User: The site on this bacterial stress responsive protein combines a helix, a strand and many flexible, charged side chains. How does a nanobody grip such a polar surface?

Target: MLKHIVLWKIKNEFQGVPKYQLIQEFKEKLERLPELISDIIHLQVFVNFEGEGEQFCDICLFSIHADRDSLKRYDAHPEHQKVLSFAKNIVTERRVVDALS

Starting nanobody: QVQLQESGGGLVQAGGSLRLSCAASGSGFSRYFMDWDRQAPGKQRELVATITSNGVTTYADSVKGRFTISRDNAKNTVYLQMNSLKPEDTAVYYCNAAIFGRSGKFEDYWGQGTQVTVSS

Folding the sequences together gives this model.
Amino acid sequence: MLKHIVLWKIKNEFQGVPKYQLIQEFKEKLERLPELISDIIHLQVFVNFEGEGEQFCDICLFSIHADRDSLKRYDAHPEHQKVLSFAKNIVTERRVVDALS
Amino acid sequence: QVQLQESGGGLVQAGGSLRLSCAASGSGFSRYFMDWDRQAPGKQRELVATITSNGVTTYADSVKGRFTISRDNAKNTVYLQMNSLKPEDTAVYYCNAAIFGRSGKFEDYWGQGTQVTVSS
Repeated sequence: MLKHIVLWKIKNEFQGVPKYQLIQEFKEKLERLPELISDIIHLQVFVNFEGEGEQFCDICLFSIHADRDSLKRYDAHPEHQKVLSFAKNIVTERRVVDALS
Repeated sequence: QVQLQESGGGLVQAGGSLRLSCAASGSGFSRYFMDWDRQAPGKQRELVATITSNGVTTYADSVKGRFTISRDNAKNTVYLQMNSLKPEDTAVYYCNAAIFGRSGKFEDYWGQGTQVTVSS
């Protein structure tokens, strides 16, 4: 099984939409992906509770895929690409860990 | 790093068509998200169209059905085909290339812009 972990920092505002609302919209878009993409075994989204400063990220994705090829199909999937287009407008930083278990 | 050069702007009558090009130099073009943005006088810059590295496109509601973004990775070029142009499409059009850099920080690059003027 491949564990995919992504952490993001989100802009304070985009086109008049404040950060907390951007985070909720991003979370909702991510959480719909398991209904649309069969290569997702598990997907969970976490939102940072209270931390501020450089060390904290705002939102985290944890997903599980069968293997490396399954993750590649997930990455290339049109529904995932639509979420990436949204994320591009609101994300300032992205960090990734991919782990085999 | 990528450098961007727009071309194809000009004066056109309402109902007409223009095709904008954005030539990229530098490495890694195929991995970039490519955008066209525009800024009309006295207005904020607005996103017009986006194409992902895999060719997935999105459009602002104001241009859907009239504008088409495309990319040619072999030529390191992104295009904006603009049909059925209206006076309200008058703006400076900017090309943008975006990627997450090695530091995990978002990096983007802009062209100088090309003027599109639509006369009534």

Expert: It has to replace the water it displaces with well-placed polar partners, while covering what nonpolar surface there is. All structures and outcomes here are computational predictions, not measurements. Numbering runs sequentially along each chain, with no antibody scheme. Each step modifies the current lead, initially the starting nanobody.

User: The starting design has no reliable docked position, so CDR2's Thr50 has no known partner. How would T50I change the interaction?

Expert: It is predicted to make little difference. Trading a hydroxyl for more hydrocarbon leaves the placement uncertain, and the change is dropped.

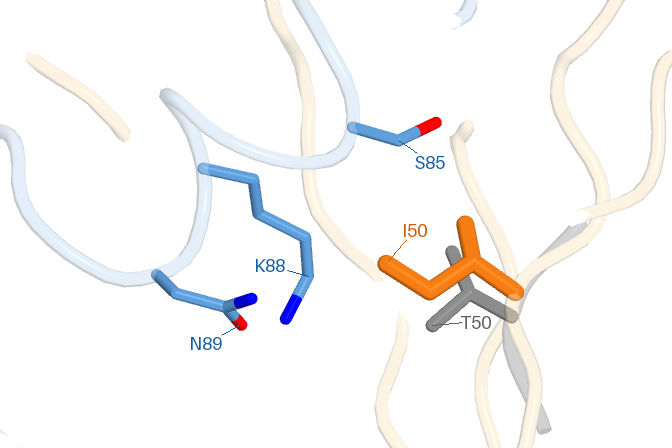
T50I near target Ser85, Lys88 and Asn89, with the old side chain gray, the new one orange and target residues blue. Only one of the repeated predictions is pictured each time, with dashes for its possible hydrogen bonds; the text follows the consensus of the predictions, so the two can differ.

User: Phe33 in CDR1 and Gly104 in CDR3 also lack defined contacts. What do F33Y and G104R do to predicted affinity?

Expert: They lower it, and neither is kept. With no dependable pose, the contacts offer no explanation.

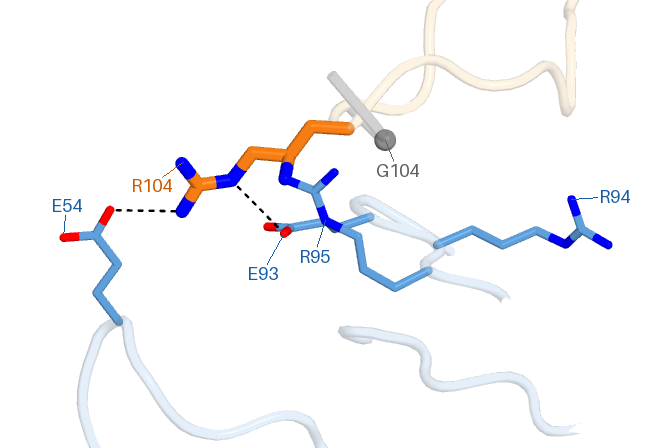
G104R near target Glu54, Glu93, Arg94 and Arg95.

User: Estimate whether S103Y, at another unplaced CDR3 residue, improves, impairs or maintains binding.

Expert: Predicted binding stays about level. The added ring does not settle the pose, so serine stays.

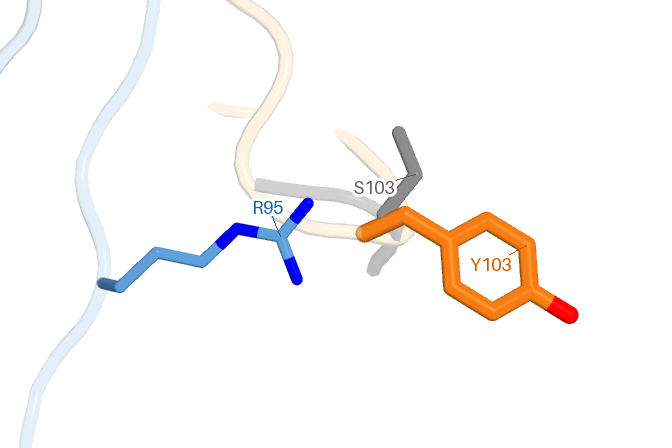
S103Y near target Arg95.

User: How does D35S alter the interaction? Asp35, in CDR1, has no established partner either.

Expert: The modelled interaction is diminished, and aspartate stays. Losing charge or reach could matter, but the placement is too uncertain to tell.

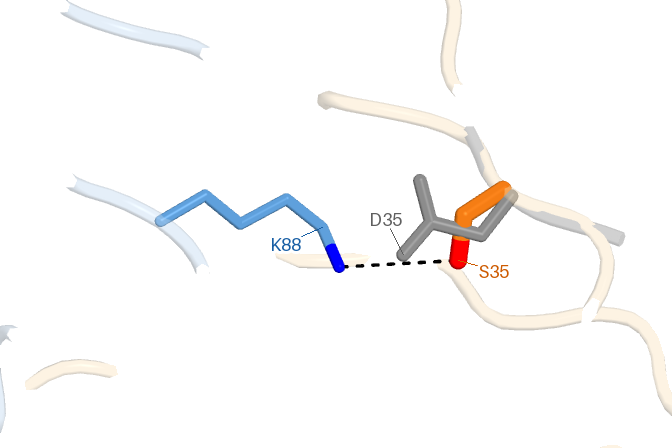
D35S near target Lys88.

User: How would N54K, at a CDR2 asparagine with no assignable contacts, affect the interaction?

Expert: It is predicted to strengthen it, and this becomes the current lead. The nanobody now docks credibly, with Lys54 against Gln81 on the target's helix. The longer side chain may supply packing that asparagine cannot.

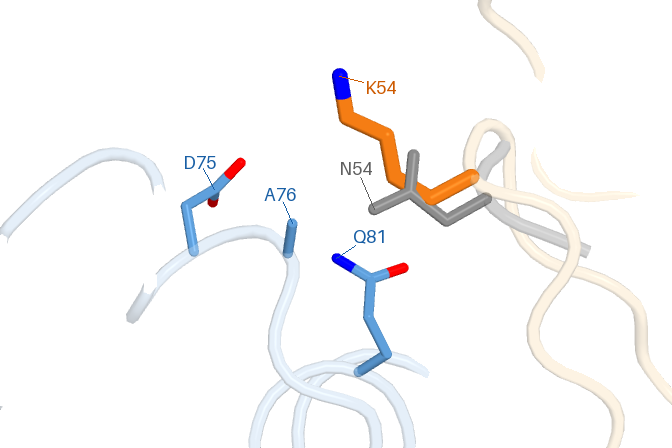
N54K near target Asp75, Ala76 and Gln81.

User: In this pose, Asp35 forms a salt bridge with target Lys88. What does D35N do to affinity?

Expert: It raises computed affinity and is carried forward. Asn35 hydrogen-bonds to Lys88 and rests against it, and the binder's Thr50 now packs there too. Snugger packing may make up for the lost charge pair in this setting.

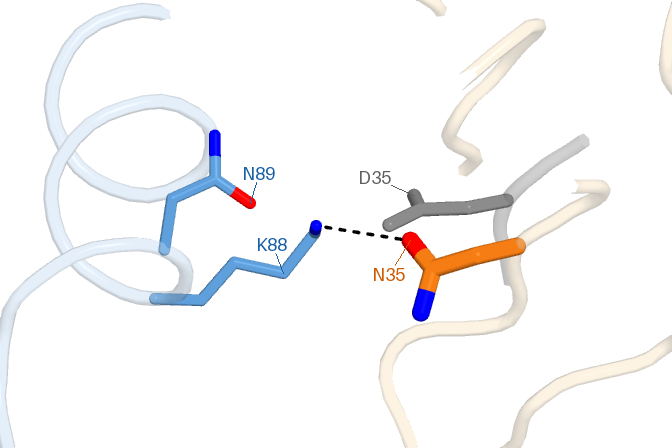
D35N near target Lys88 and Asn89.

User: Estimate the effect of S53P with F106L. Ser53 in CDR2 has no steady contact. Phe106 in CDR3 lies against target Lys88 and Thr92, pairing backbones with the latter.

Expert: Predicted binding improves, and both join the lead. Leu106 keeps the Thr92 contacts but leaves Lys88, where the binder's Ala98 gains contact and Thr50 loses it. Pro53 has no steady partner, though it might stiffen its loop. Neither change can be credited alone.

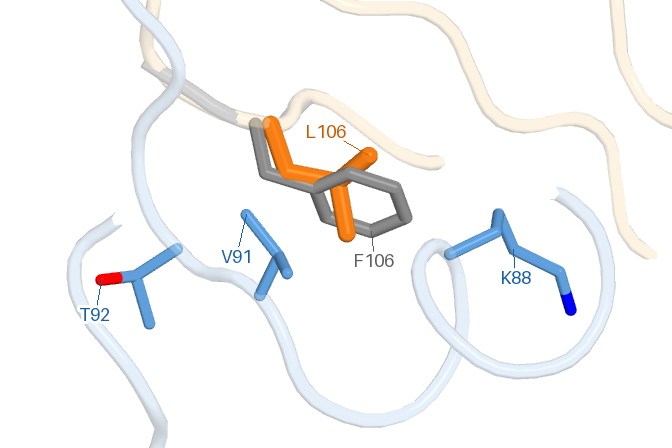
F106L near target Lys88, Val91 and Thr92.

User: Lys54 leans on target Gln81, and Gly104 makes a backbone-to-backbone hydrogen bond with target Arg94. How do K54Q and G104E alter the interaction?

Expert: The predicted interaction is greatly diminished, so both are discarded. The pose becomes unreliable. Losing lysine's packing or crowding the backbone pairing could each be responsible.

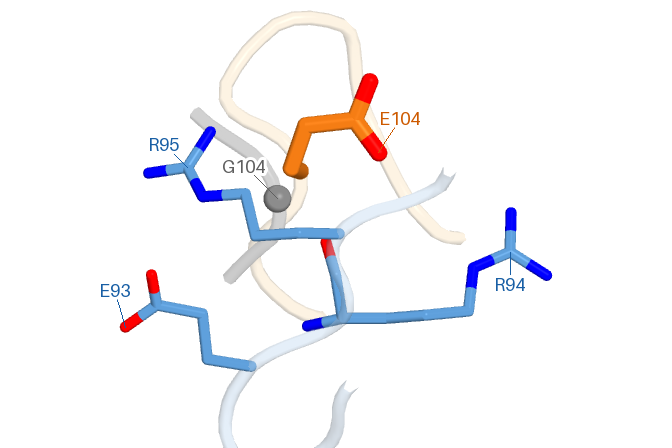
G104E near target Glu93, Arg94 and Arg95.

User: How would T50S, F100Y and S103N change things? Thr50 grazes target Ser85 and Lys88. CDR3's Phe100 covers target Val91, Glu93 and Arg94, and Ser103 has a backbone hydrogen bond with target Arg95.

Expert: They are predicted to strengthen the interaction, and all are kept. Ser50 hydrogen-bonds to Lys88, Tyr100 covers Val91 and Arg94, and Asn103 preserves the Arg95 bond. The binder's Leu106 replaces Ala98 against Lys88. The extra polar partner for that lysine plausibly helps, but its share is not isolated.

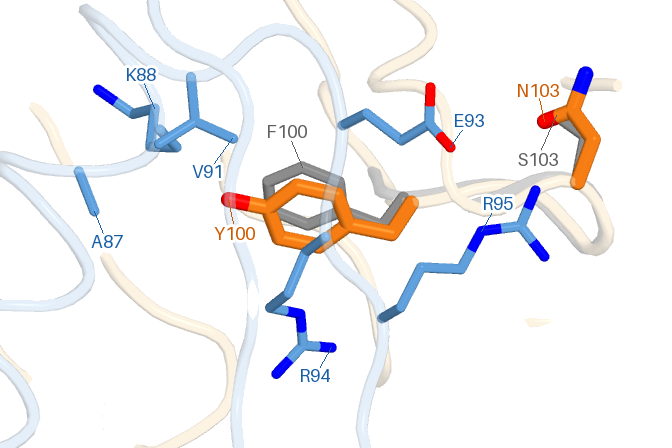
F100Y and S103N near target Ala87, Lys88, Val91, Glu93, Arg94 and Arg95.

User: Asn35 hydrogen-bonds to target Lys88, while CDR3's Asn96 has no steady contact. What do N35D and N96H do to affinity?

Expert: Predicted affinity rises, giving a new lead. Asp35 restores the salt bridge, His96 has no steady target partner, and the binder's Thr58 loses a hydrogen bond to target Ser85. Since asparagine came out ahead earlier, either the altered surroundings now suit aspartate or His96 helps indirectly.

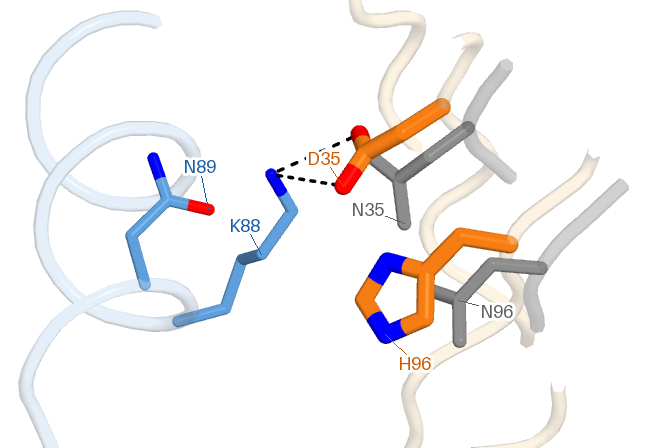
N35D and N96H near target Lys88 and Asn89.

User: Estimate the effect of Y100F with G104I. Tyr100 sits on target Val91 and Arg94, and Gly104 pairs with Arg94's backbone.

Expert: Predicted binding is badly impaired, and the lead stands. Phe100 adds target Ala87 and Lys88, while Ile104 keeps the backbone bond and touches target Glu93 and Arg95. However, the binder's Asn103 loses its Arg95 bond, and Leu106 stops packing against target Thr92. The branched isoleucine may distort CDR3, though the missing hydroxyl could also matter.

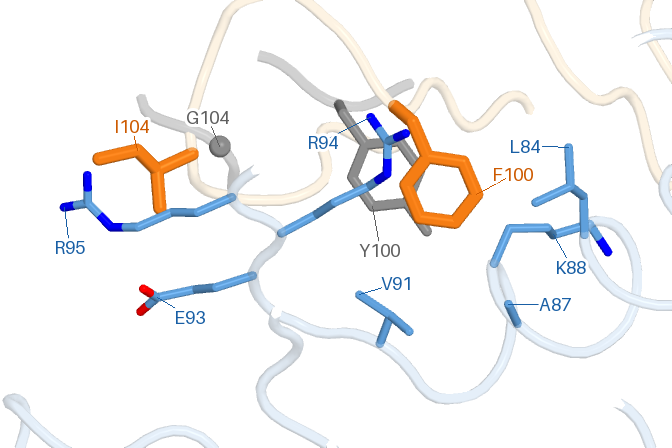
Y100F and G104I near target Ala87, Lys88, Val91, Glu93, Arg94 and Arg95.

User: How do F33M, V56I and L106Y alter the interaction? Phe33 touches target Leu84 and Lys88, and CDR2's Val56 touches target Pro78 and Gln81. Leu106 meets target Lys88 and Thr92, pairing with Thr92's backbone.

Expert: The modelled interaction is sharply diminished, and none is kept. No trustworthy pose remains. Reshaping three packing residues together may spoil the fit, but the blame cannot be divided.

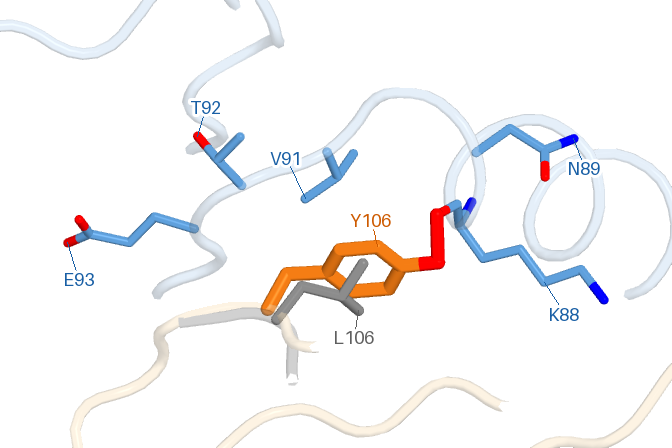
L106Y near target Lys88, Asn89, Val91, Thr92 and Glu93.

User: Thr52 in CDR2 hydrogen-bonds to target Gln81 and nestles against it. How would T52L change the interaction?

Expert: It is predicted to weaken it greatly, so threonine stays. Leu52 touches Gln81 and target Ser85 but cannot make the hydrogen bond, and the binder's Val56 loses target Pro78. This suggests that the position needs a small polar side chain.

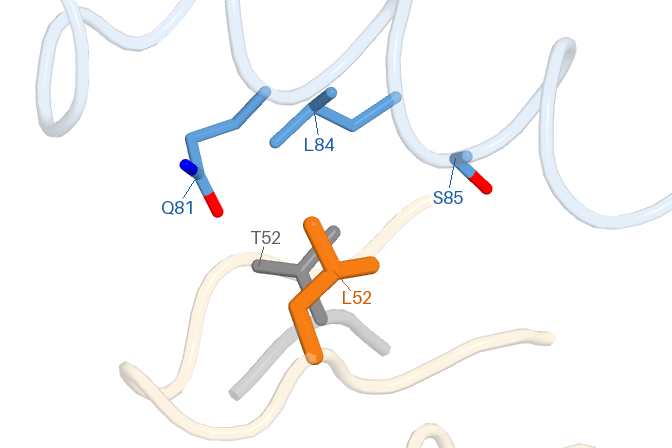
T52L near target Gln81, Leu84 and Ser85.

User: CDR3's Ala98 only brushes target Lys88, while Leu106 contacts both Lys88 and Thr92. What do A98Y and L106A do to affinity?

Expert: Computed affinity falls steeply, and both are dropped. Tyr98 lies against Lys88 and hydrogen-bonds to the target backbone at Lys88 and Val91. Ala106 keeps Thr92 but loses Lys88. The new bonds apparently cannot offset the lost leucine packing or the strain of fitting a ring.

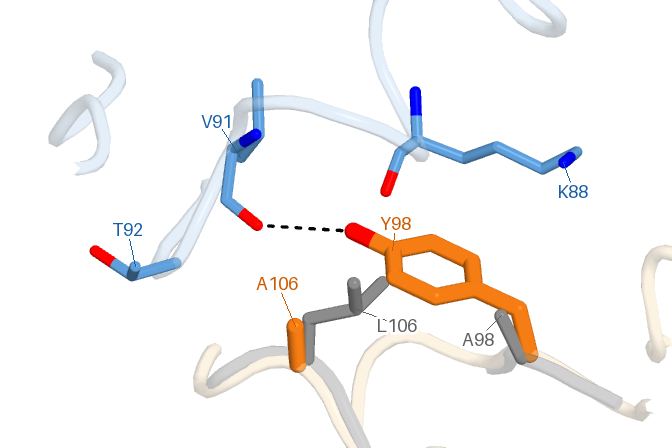
A98Y and L106A near target Lys88, Val91 and Thr92.

User: Estimate the effect of S50T, K54G and Y100F. Ser50 hydrogen-bonds to target Lys88, Lys54 rests on target Gln81, and Tyr100 covers target Val91 and Arg94.

Expert: Predicted binding is heavily impaired, so the lead is unchanged. Thr50 merely skims Ser85 and Lys88, Gly54 swaps packing for a backbone hydrogen bond with Gln81, and Phe100 adds target Glu93. The binder's Leu106 also leaves Lys88. A looser hold on that lysine is one plausible cause among several.

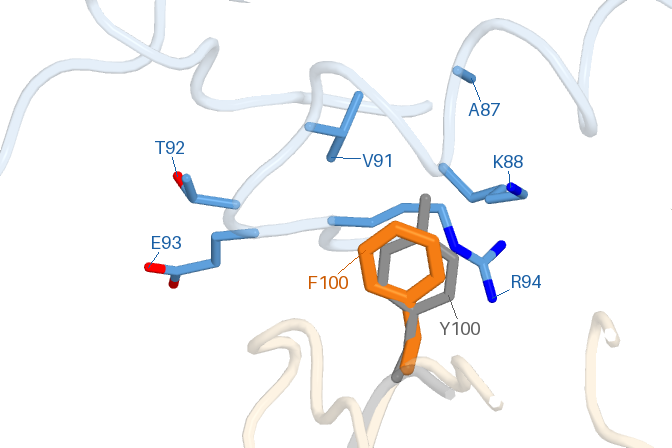
Y100F near target Ala87, Lys88, Val91, Thr92, Glu93 and Arg94.

User: How does T52R alter the interaction, given Thr52's hydrogen bond and packing with target Gln81?

Expert: The predicted interaction is much diminished, and arginine is rejected. The docking becomes uncertain. Arginine can donate hydrogen bonds, so polarity alone seems insufficient; like leucine, it is probably too large here.

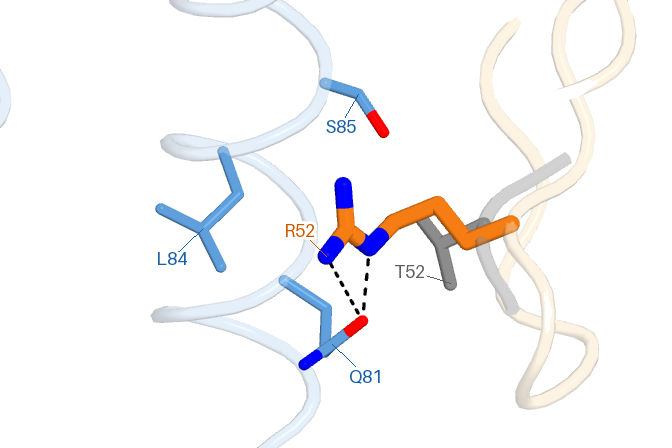
T52R near target Gln81, Leu84 and Ser85.

User: How would S50Y with T52I change things? Ser50 and Thr52 hydrogen-bond to target Lys88 and Gln81, respectively.

Expert: They are predicted to weaken the interaction severely, and neither is kept. The nanobody has no dependable placement. Both changes replace small hydroxyl side chains with bulkier ones, which may crowd the helix.

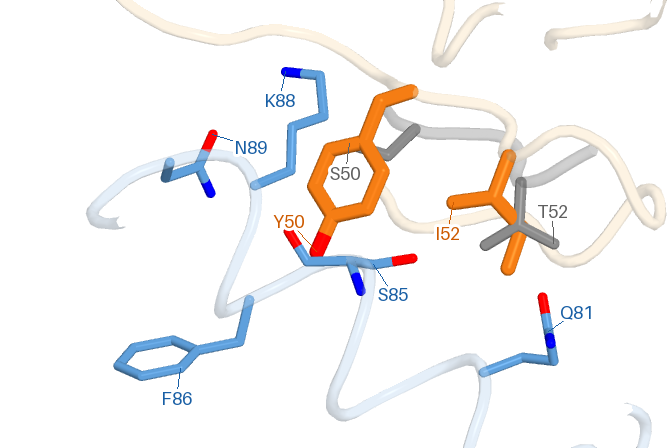
S50Y and T52I near target Gln81, Ser85, Phe86, Lys88 and Asn89.

User: Phe33 meets target Leu84 and Lys88, Val56 meets target Pro78 and Gln81, and CDR2's Thr58 grazes target Lys82 and Ser85. What do F33M, V56L and T58Q do to affinity?

Expert: Predicted affinity drops sharply, and all are discarded. The pose is again unreliable. Both sets that replace Phe33 with methionine also enlarge Val56, so either position could be the sensitive one.

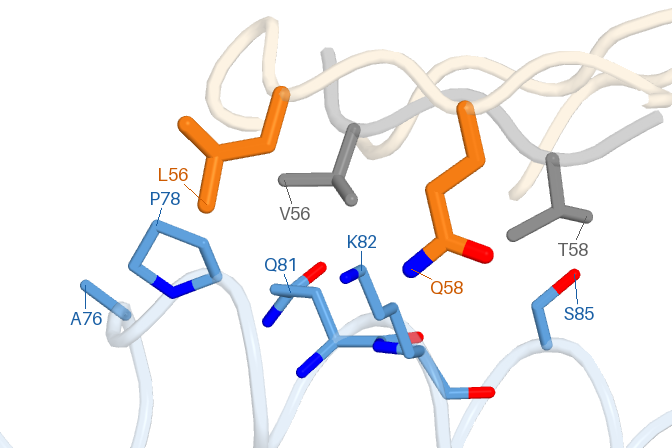
V56L and T58Q near target Ala76, Pro78, Gln81, Lys82 and Ser85.

User: Which design is best overall?

Expert: The lead reached with N35D and N96H. It has a confidently modelled interface and far better predicted binding than the start. It carries T50S, S53P, N54K, N96H, F100Y, S103N and F106L, with Asp35 restored.

Final nanobody: QVQLQESGGGLVQAGGSLRLSCAASGSGFSRYFMDWDRQAPGKQRELVASITPKGVTTYADSVKGRFTISRDNAKNTVYLQMNSLKPEDTAVYYCHAAIYGRNGKLEDYWGQGTQVTVSS

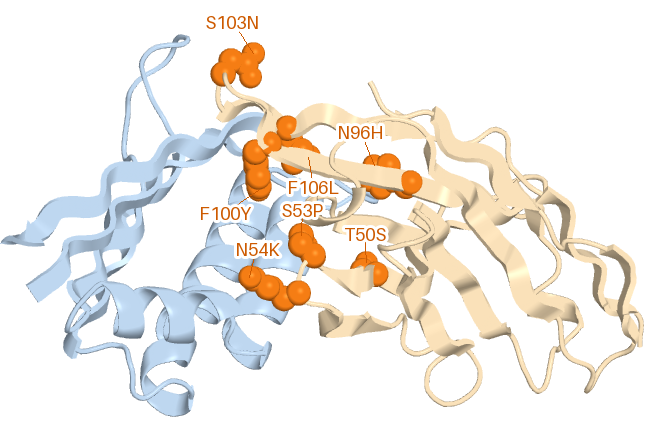
The whole final complex, with the target pale blue, the binder pale orange and side chains that differ from the start as orange spheres.

User: What does this target want from a binder?

Expert: The predictions favor surrounding target Lys88, with binder Asp35 and Ser50 as polar partners and Phe33 and Leu106 as nonpolar packing. Asparagine can also serve at position 35. Around target Gln81, they favor a small hydrogen-bonding Thr52, a long Lys54 and a compact Val56, which also covers target Pro78.

Along the target's strand, they favor backbone hydrogen bonds from binder Asn103, Gly104 and Leu106 to Arg95, Arg94 and Thr92, respectively. The binder's Tyr100 lays a ring over target Val91 and Arg94, and its Lys105 rests against target Glu93.

The clearest thing to avoid is bulk at binder position 52. Replacing Gly104 or Phe33, or enlarging Val56 or Ala98, also looks unfavorable, though those changes appear only in combinations. Above all, the predictions favor preserving the existing hydrogen bonds and close fit over adding contacts with larger side chains.